The binder covered a largely nonpolar patch on bacteriophage lambda head decoration protein D. The patch was formed by an alanine-rich helix and neighbouring loop residues, with charged side chains along its edge. The starting design was a 66-residue minibinder that presented two helices and their connecting loop to this surface.

Target sequence: MTVFKDGPRTAEYLISEAGGHRSRETGALAAGIVGELPPGSVLGKVTVGGAFKLYNPTANDGSEVVARILFEGGGAGDVRTMTARDSEVKASKLTWFAGATANQIATGVAALAALGIIVR

Starting binder sequence: SMMELEEEERELDQFFRSQMALWERKLRKGEYGEYSPEGALEAMRRLKENYRAMKRRIEERKRALQ

Backbone model:
């Protein structure tokens, strides 16, 4: 019997990826995150310390640059698998920062493409 | 409305300028983060392409309003 859960699921955004998990990296989620980020969250990397938080193009701490997609849900301080490169992902399963405009999302999609992550 | 399209255009222009400044700084410093040097150049190229495409779409929508 298959049990289906509501909301985003681990790896649900992923259509395809390079074999042998070469598309994935492990990373720590930032200490200041409130609540949990769902799978499919588009992340930026904080320069100091190297932790990841929700991509926000108006930030100035490093997270203003797209770096990863969260593979499995997590909160502050969690160590998680993330898509880093060489993959295809579902546009409808990505989570963007609150208030993102269509232009900002399109720009983020272009940045993902530059990492080798193609949004379909 | 024309007013909404002009606001969209201002947001697009401001965002493009901020993103170009960001990537230009990274290239000058050689600090690409998670991007290869080639990836950083590609990100800038795609940013410019996206900007031009969105500007064209806004202009088309403005003309449709007269």

All structures and effects described here were computed, and none was measured. Each round made one or two substitutions in the baseline, the best design up to that point.

## Round 1: R46->V

R46, in the binder's second helix, lay against target A110 and A113. For this binder, R46->V was predicted to hinder binding severely. No reliable complex emerged, leaving no contacts to interpret. Valine may have been too short to replace arginine's aliphatic stem, and it is also a poorer helix former.

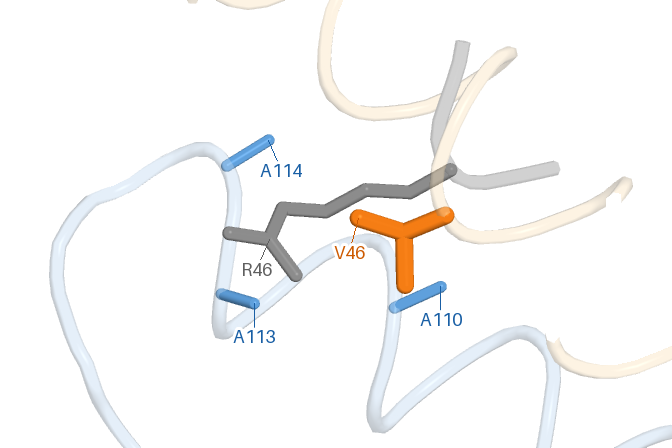
R46->V beside target A110, A113 and A114, with the old side chain in gray, the new in orange and target residues in blue. In every panel, a dashed line is a polar contact in that particular model; the discussion ignores those that don't recur across predictions.

## Round 2: L12->I and E34->L

Binder L12, in the first helix, grazed target N103, while loop residue E34 formed salt bridges with target K45 and R68. Computed against the baseline, the pair was strongly negative for binding. I12 packed against N103 and L34 against target K45 and F52, but both salt bridges disappeared, as did binder L22's contact with target V65. Losing the charge pairing was the likelier cause, although neither substitution was tested alone.

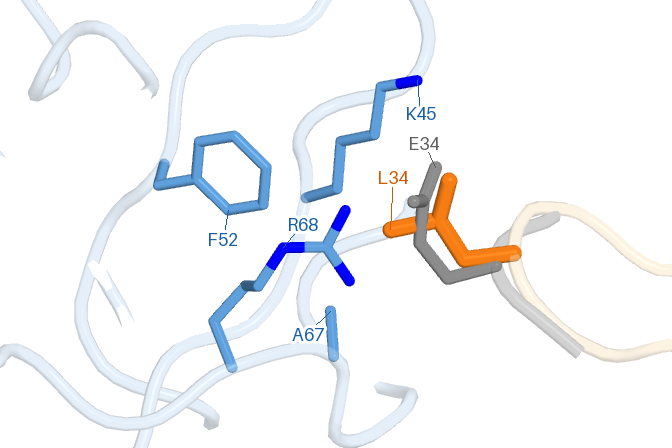
E34->L with target K45, F52, A67 and R68.

## Round 3: L22->I and A40->V

Binder L22, in the first helix, rested on target E64 and V65, and A40, in the second, had no consistent target contact. Once L22->I and A40->V were introduced, the design became a tighter binder in the prediction, and both were carried forward. I22 only brushed E64 and V65, and V40 made no lasting contact. Elsewhere, binder F15 reached target N103 and binder Q19 hydrogen-bonded to the backbone of target P57. The first helix may have settled differently, but neither substitution could be credited individually.

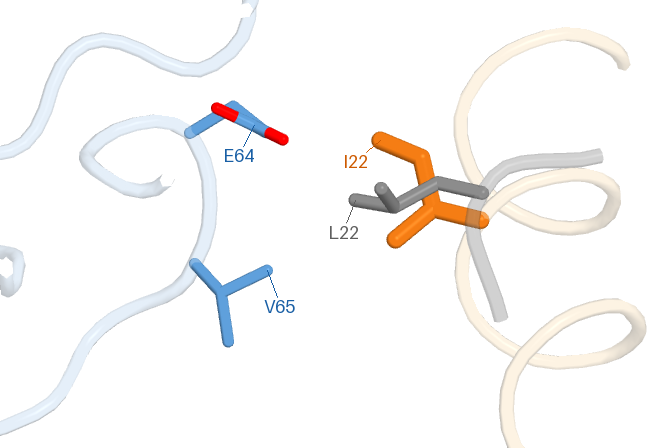
L22->I with target E64 and V65.

## Round 4: R46->L

Binder R46 still lay over target A110 and A113. Computationally, the binder carrying R46->L bound favorably compared with the baseline, which it replaced. L46 contacted only A110, so the gain did not come from wider coverage. Leucine probably suited the alanine surface by being nonpolar while offering more reach and helix propensity than valine.

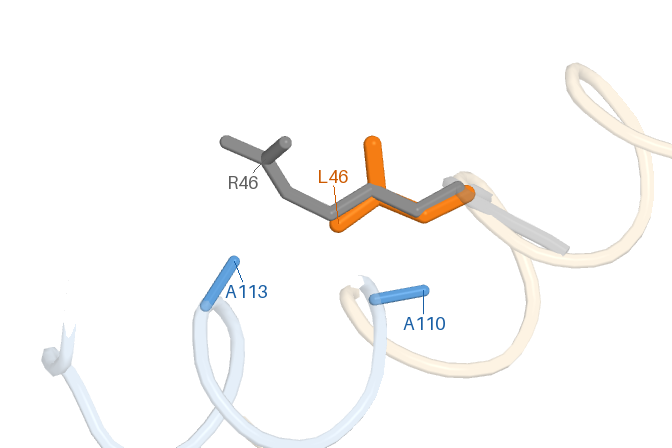
R46->L with target A110 and A113.

## Round 5: L47->I

Binder L47, in the second helix, made only glancing contact with target T107. Under L47->I, the predicted affinity moved upward, and the substitution joined the baseline. I47 packed against T107, although binder Q19 lost its hydrogen bond to target P57. Branching nearer the backbone plausibly placed a methyl group where the threonine could meet it.

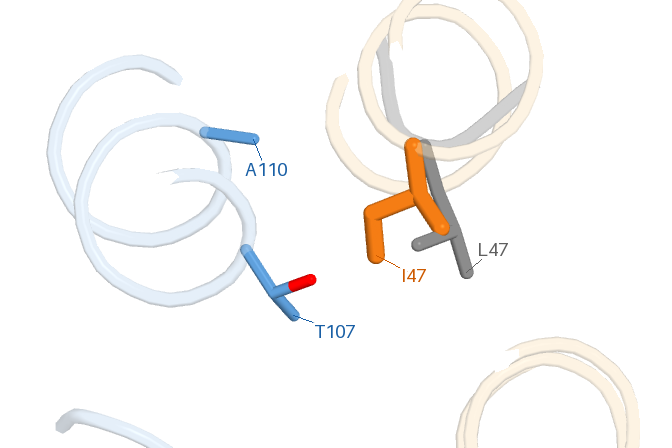
L47->I with target T107 and A110.

## Round 6: N50->F

Binder N50, in the second helix, hydrogen-bonded to the backbone of target A106. With N50->F, the modelled hold on the target was looser. F50 lay against target N103, A106 and T107, but could not form that bond. Binder F15, Q19 and M54 also lost contact with target P57, T107 and N103, respectively, suggesting that the ring displaced its neighbours.

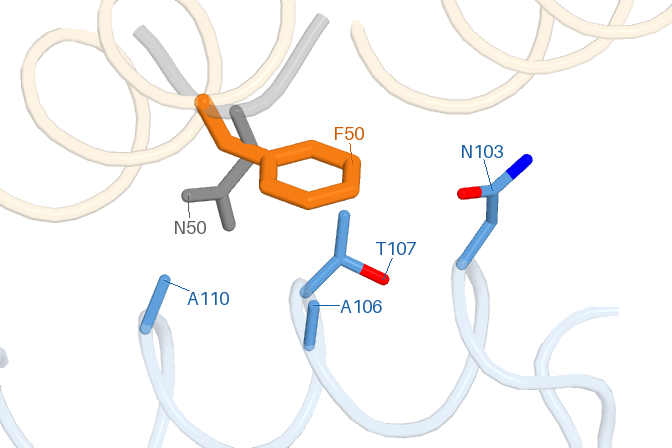
N50->F with target N103, A106, T107 and A110.

## Round 7: Y35->M and N50->F

Y35, in the binder's loop, packed against target V65, A111, A114 and L115 and hydrogen-bonded to the backbones of V66 and A111. Binder N50 bonded to the A106 backbone. For this binder, Y35->M with N50->F was predicted to hinder binding greatly, and no dependable complex was obtained. The drop exceeded that for N50->F alone, implicating the loss of the tyrosine.

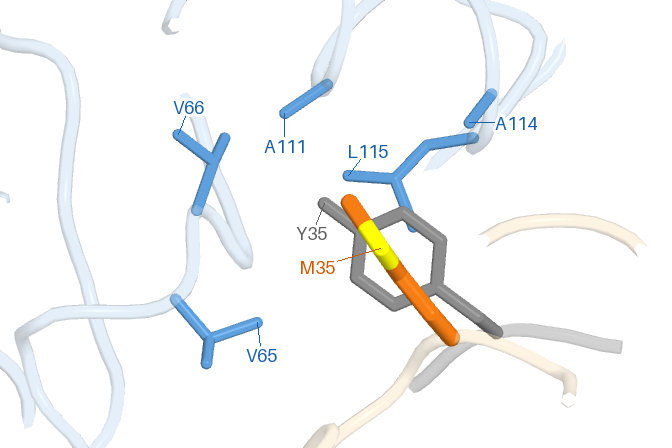
Y35->M with target V65, V66, A111, A114 and L115.

## Round 8: K26->M and N50->F

Binder K26, in the first helix, leaned on target V65, and N50 bonded to target A106. The computed outcome of K26->M with N50->F was essentially flat for binding, and the baseline stood. M26 retained the V65 contact, F50 caused the same losses as in round 6, and binder R25 gained a salt bridge with target E64. Since N50->F alone was unfavorable, K26->M may have compensated, perhaps through that bridge.

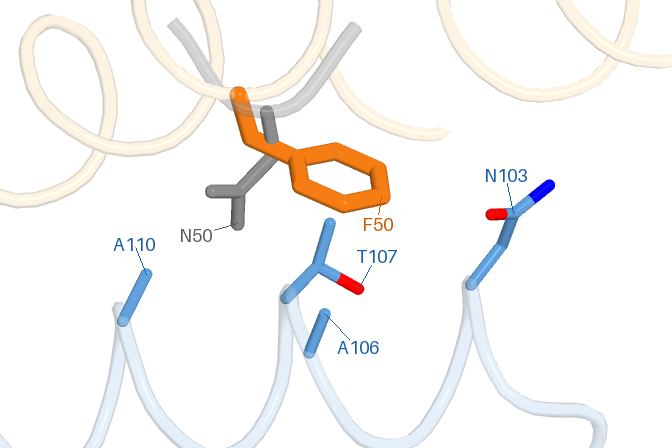
N50->F with target N103, A106, T107 and A110.

## Round 9: Q14->E

Binder Q14, in the first helix, had no persistent contact with the target. Once Q14->E was introduced, the modelled binder was neither appreciably tighter nor weaker, and the change was not kept. E14 also stayed clear of the target, so its charge presumably had no partner there.

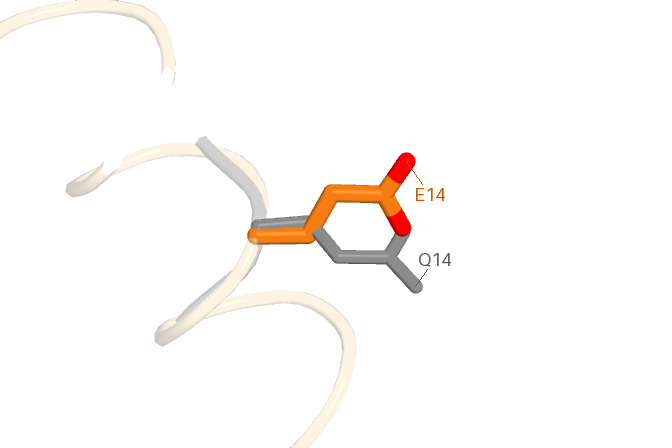
Q14->E, with no target residue close enough to draw.

## Round 10: W23->Y

Binder W23, in the first helix, packed against target V65. Computationally, the binder carrying W23->Y bound unfavorably compared with the baseline. Y23 only skimmed target V65 and A111, while binder F15 lost contact with target N103 and binder Y35 its packing against A111. The larger indole probably both covered the valine and supported Y35.

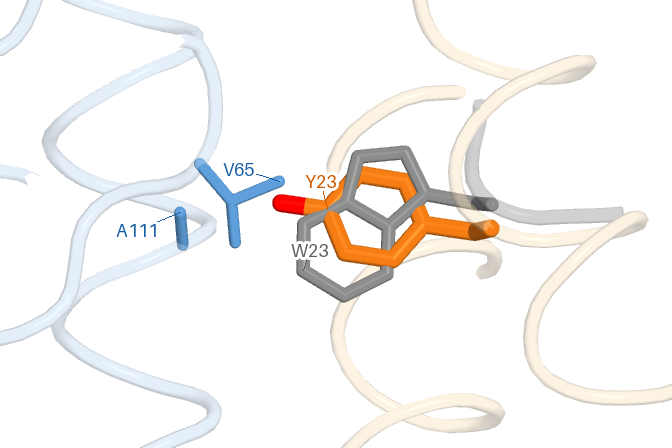
W23->Y with target V65 and A111.

## Round 11: Y35->M

Binder Y35 joined the target's V65–V66 loop to the helix bearing A111, A114 and L115. Under Y35->M alone, the predicted affinity moved sharply downward. No trustworthy complex was found, so this substitution was sufficient to reproduce the result of round 7. Flexible methionine lacks both the flat ring and the hydroxyl, which likely anchored the binder together.

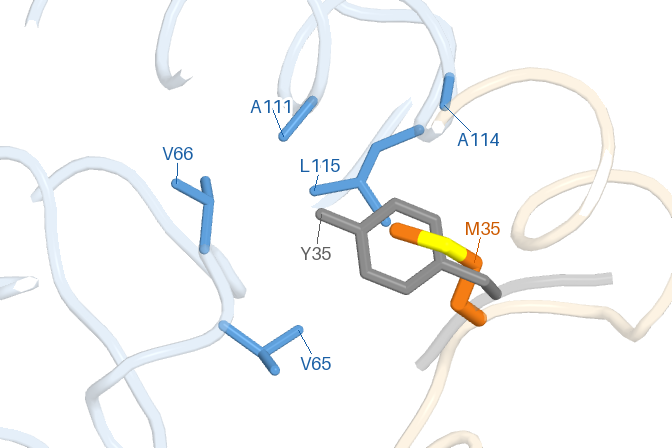
Y35->M with target V65, V66, A111, A114 and L115.

## Round 12: A43->I

Binder A43, in the second helix, lightly touched target A110 and A114. With A43->I, the modelled hold on the target was far looser. I43 pressed against target A111 and A114, and binder N50 gained a hydrogen bond to target N103. However, binder Y35 lost its bond to A111, and binder E34 and E42 lost contact with target A67 and A114, respectively. The added bulk apparently wedged the helices apart.

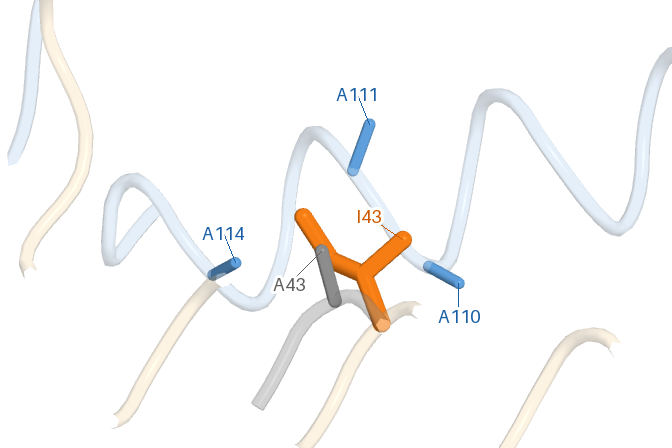
A43->I with target A110, A111 and A114.

## Round 13: K29->E

Binder K29, in the first helix, did not consistently touch the target. For this binder, K29->E was predicted to be roughly binding-neutral, and it was not adopted. E29 was equally disengaged, which probably explains why reversing the charge mattered little.

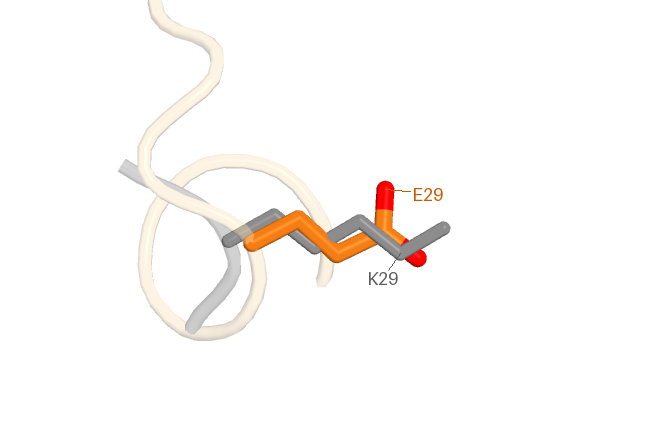
K29->E, with no target residue near enough to draw.

## Round 14: Q14->E and N50->F

Binder Q14 lay away from the interface, whereas N50 bonded to the target's A106 backbone. Computed against the baseline, Q14->E with N50->F was negative for binding. E14 found no partner, and F50 packed against target N103 and A106 while binder F15 and M54 again lost target P57 and N103. The separate tests pointed to N50->F as the cause.

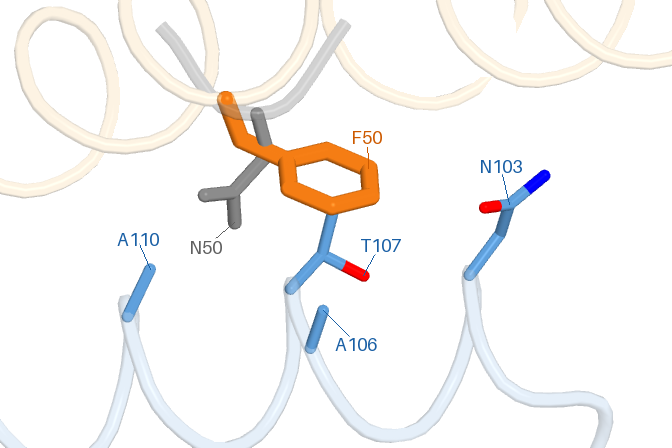
N50->F with target N103, A106, T107 and A110.

## Round 15: W23->Y and N50->F

Binder W23 covered target V65, and N50 bonded to target A106. Once W23->Y and N50->F were introduced, the design became a much weaker binder in the prediction. Y23 merely grazed target A111, and F50 rested on N103 and A106. Binder Y35 lost both its packing and its bond to A111, and binder E34 left target A67. Two individually unfavorable substitutions seemed to compound by unsettling the binder's loop.

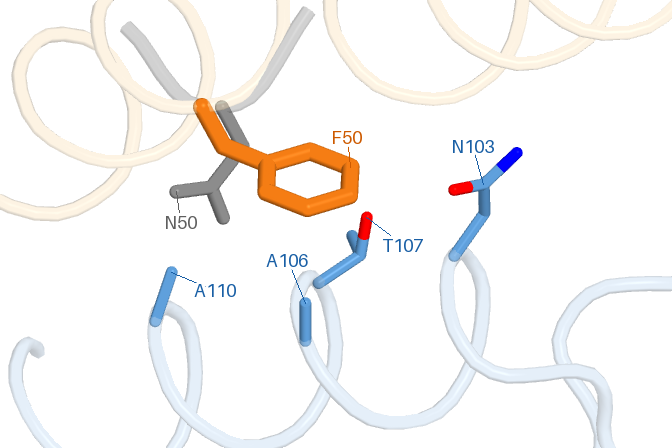
N50->F with target N103, A106, T107 and A110.

## Round 16: G39->V

Binder G39, early in the second helix, just reached target A114. Computationally, the binder carrying G39->V bound very unfavorably compared with the baseline. V39 packed against A114, binder L46 gained target A113 and A114, and binder N50 packed against target A106. Yet binder Y35 lost its bond to A111, and binder F15 and E34 lost target N103 and A67. As at position 43, a larger side chain probably shifted the helix at the loop's expense.

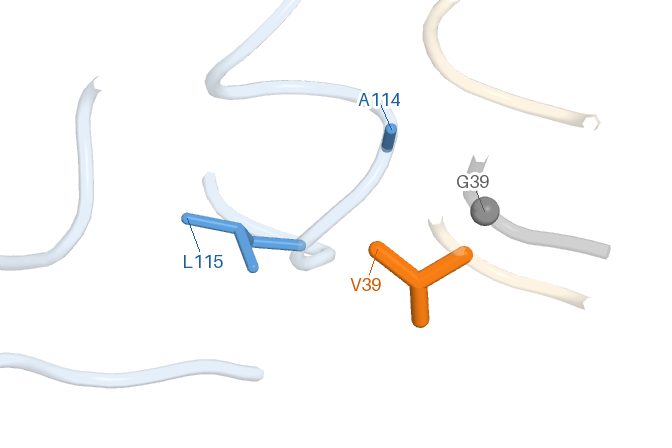
G39->V with target A114 and L115.

## What the predictions favored

The best design came from round 5 and carried L22->I, A40->V, R46->L and L47->I. It was predicted to bind far better than the start, with a confidently modelled interface.

Final binder sequence: SMMELEEEERELDQFFRSQMAIWERKLRKGEYGEYSPEGVLEAMRLIKENYRAMKRRIEERKRALQ

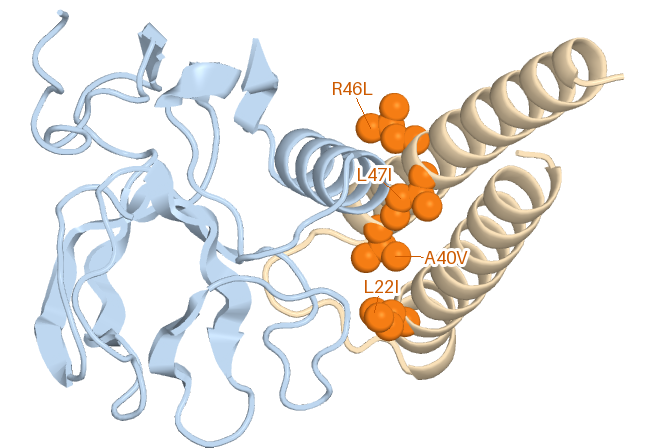
The final complex, with the target in pale blue, the binder in pale orange and side chains differing from the start as orange spheres.

The predictions favored an interface anchored by the binder's loop, with tyrosine at 35 bonding to the backbones of target V66 and A111 and, less certainly, glutamate at 34 pairing with target K45 and R68. On the first helix, tryptophan was preferred at 23 against target V65, while binder F15 covered target P57, N103, Q104 and T107. On the second, leucine at 46 suited target A110, isoleucine at 47 suited T107, and asparagine at 50 supplied a bond to the A106 backbone. Charge changes at binder positions 14 and 29 made little difference.

The choices to avoid were methionine at 35, tyrosine at 23, valine at 46, phenylalanine at 50 and added bulk at 39 or 43, where glycine and alanine appeared to let the helices approach closely. Extra nonpolar contact did not improve predicted binding when it came at the cost of the loop's polar anchors.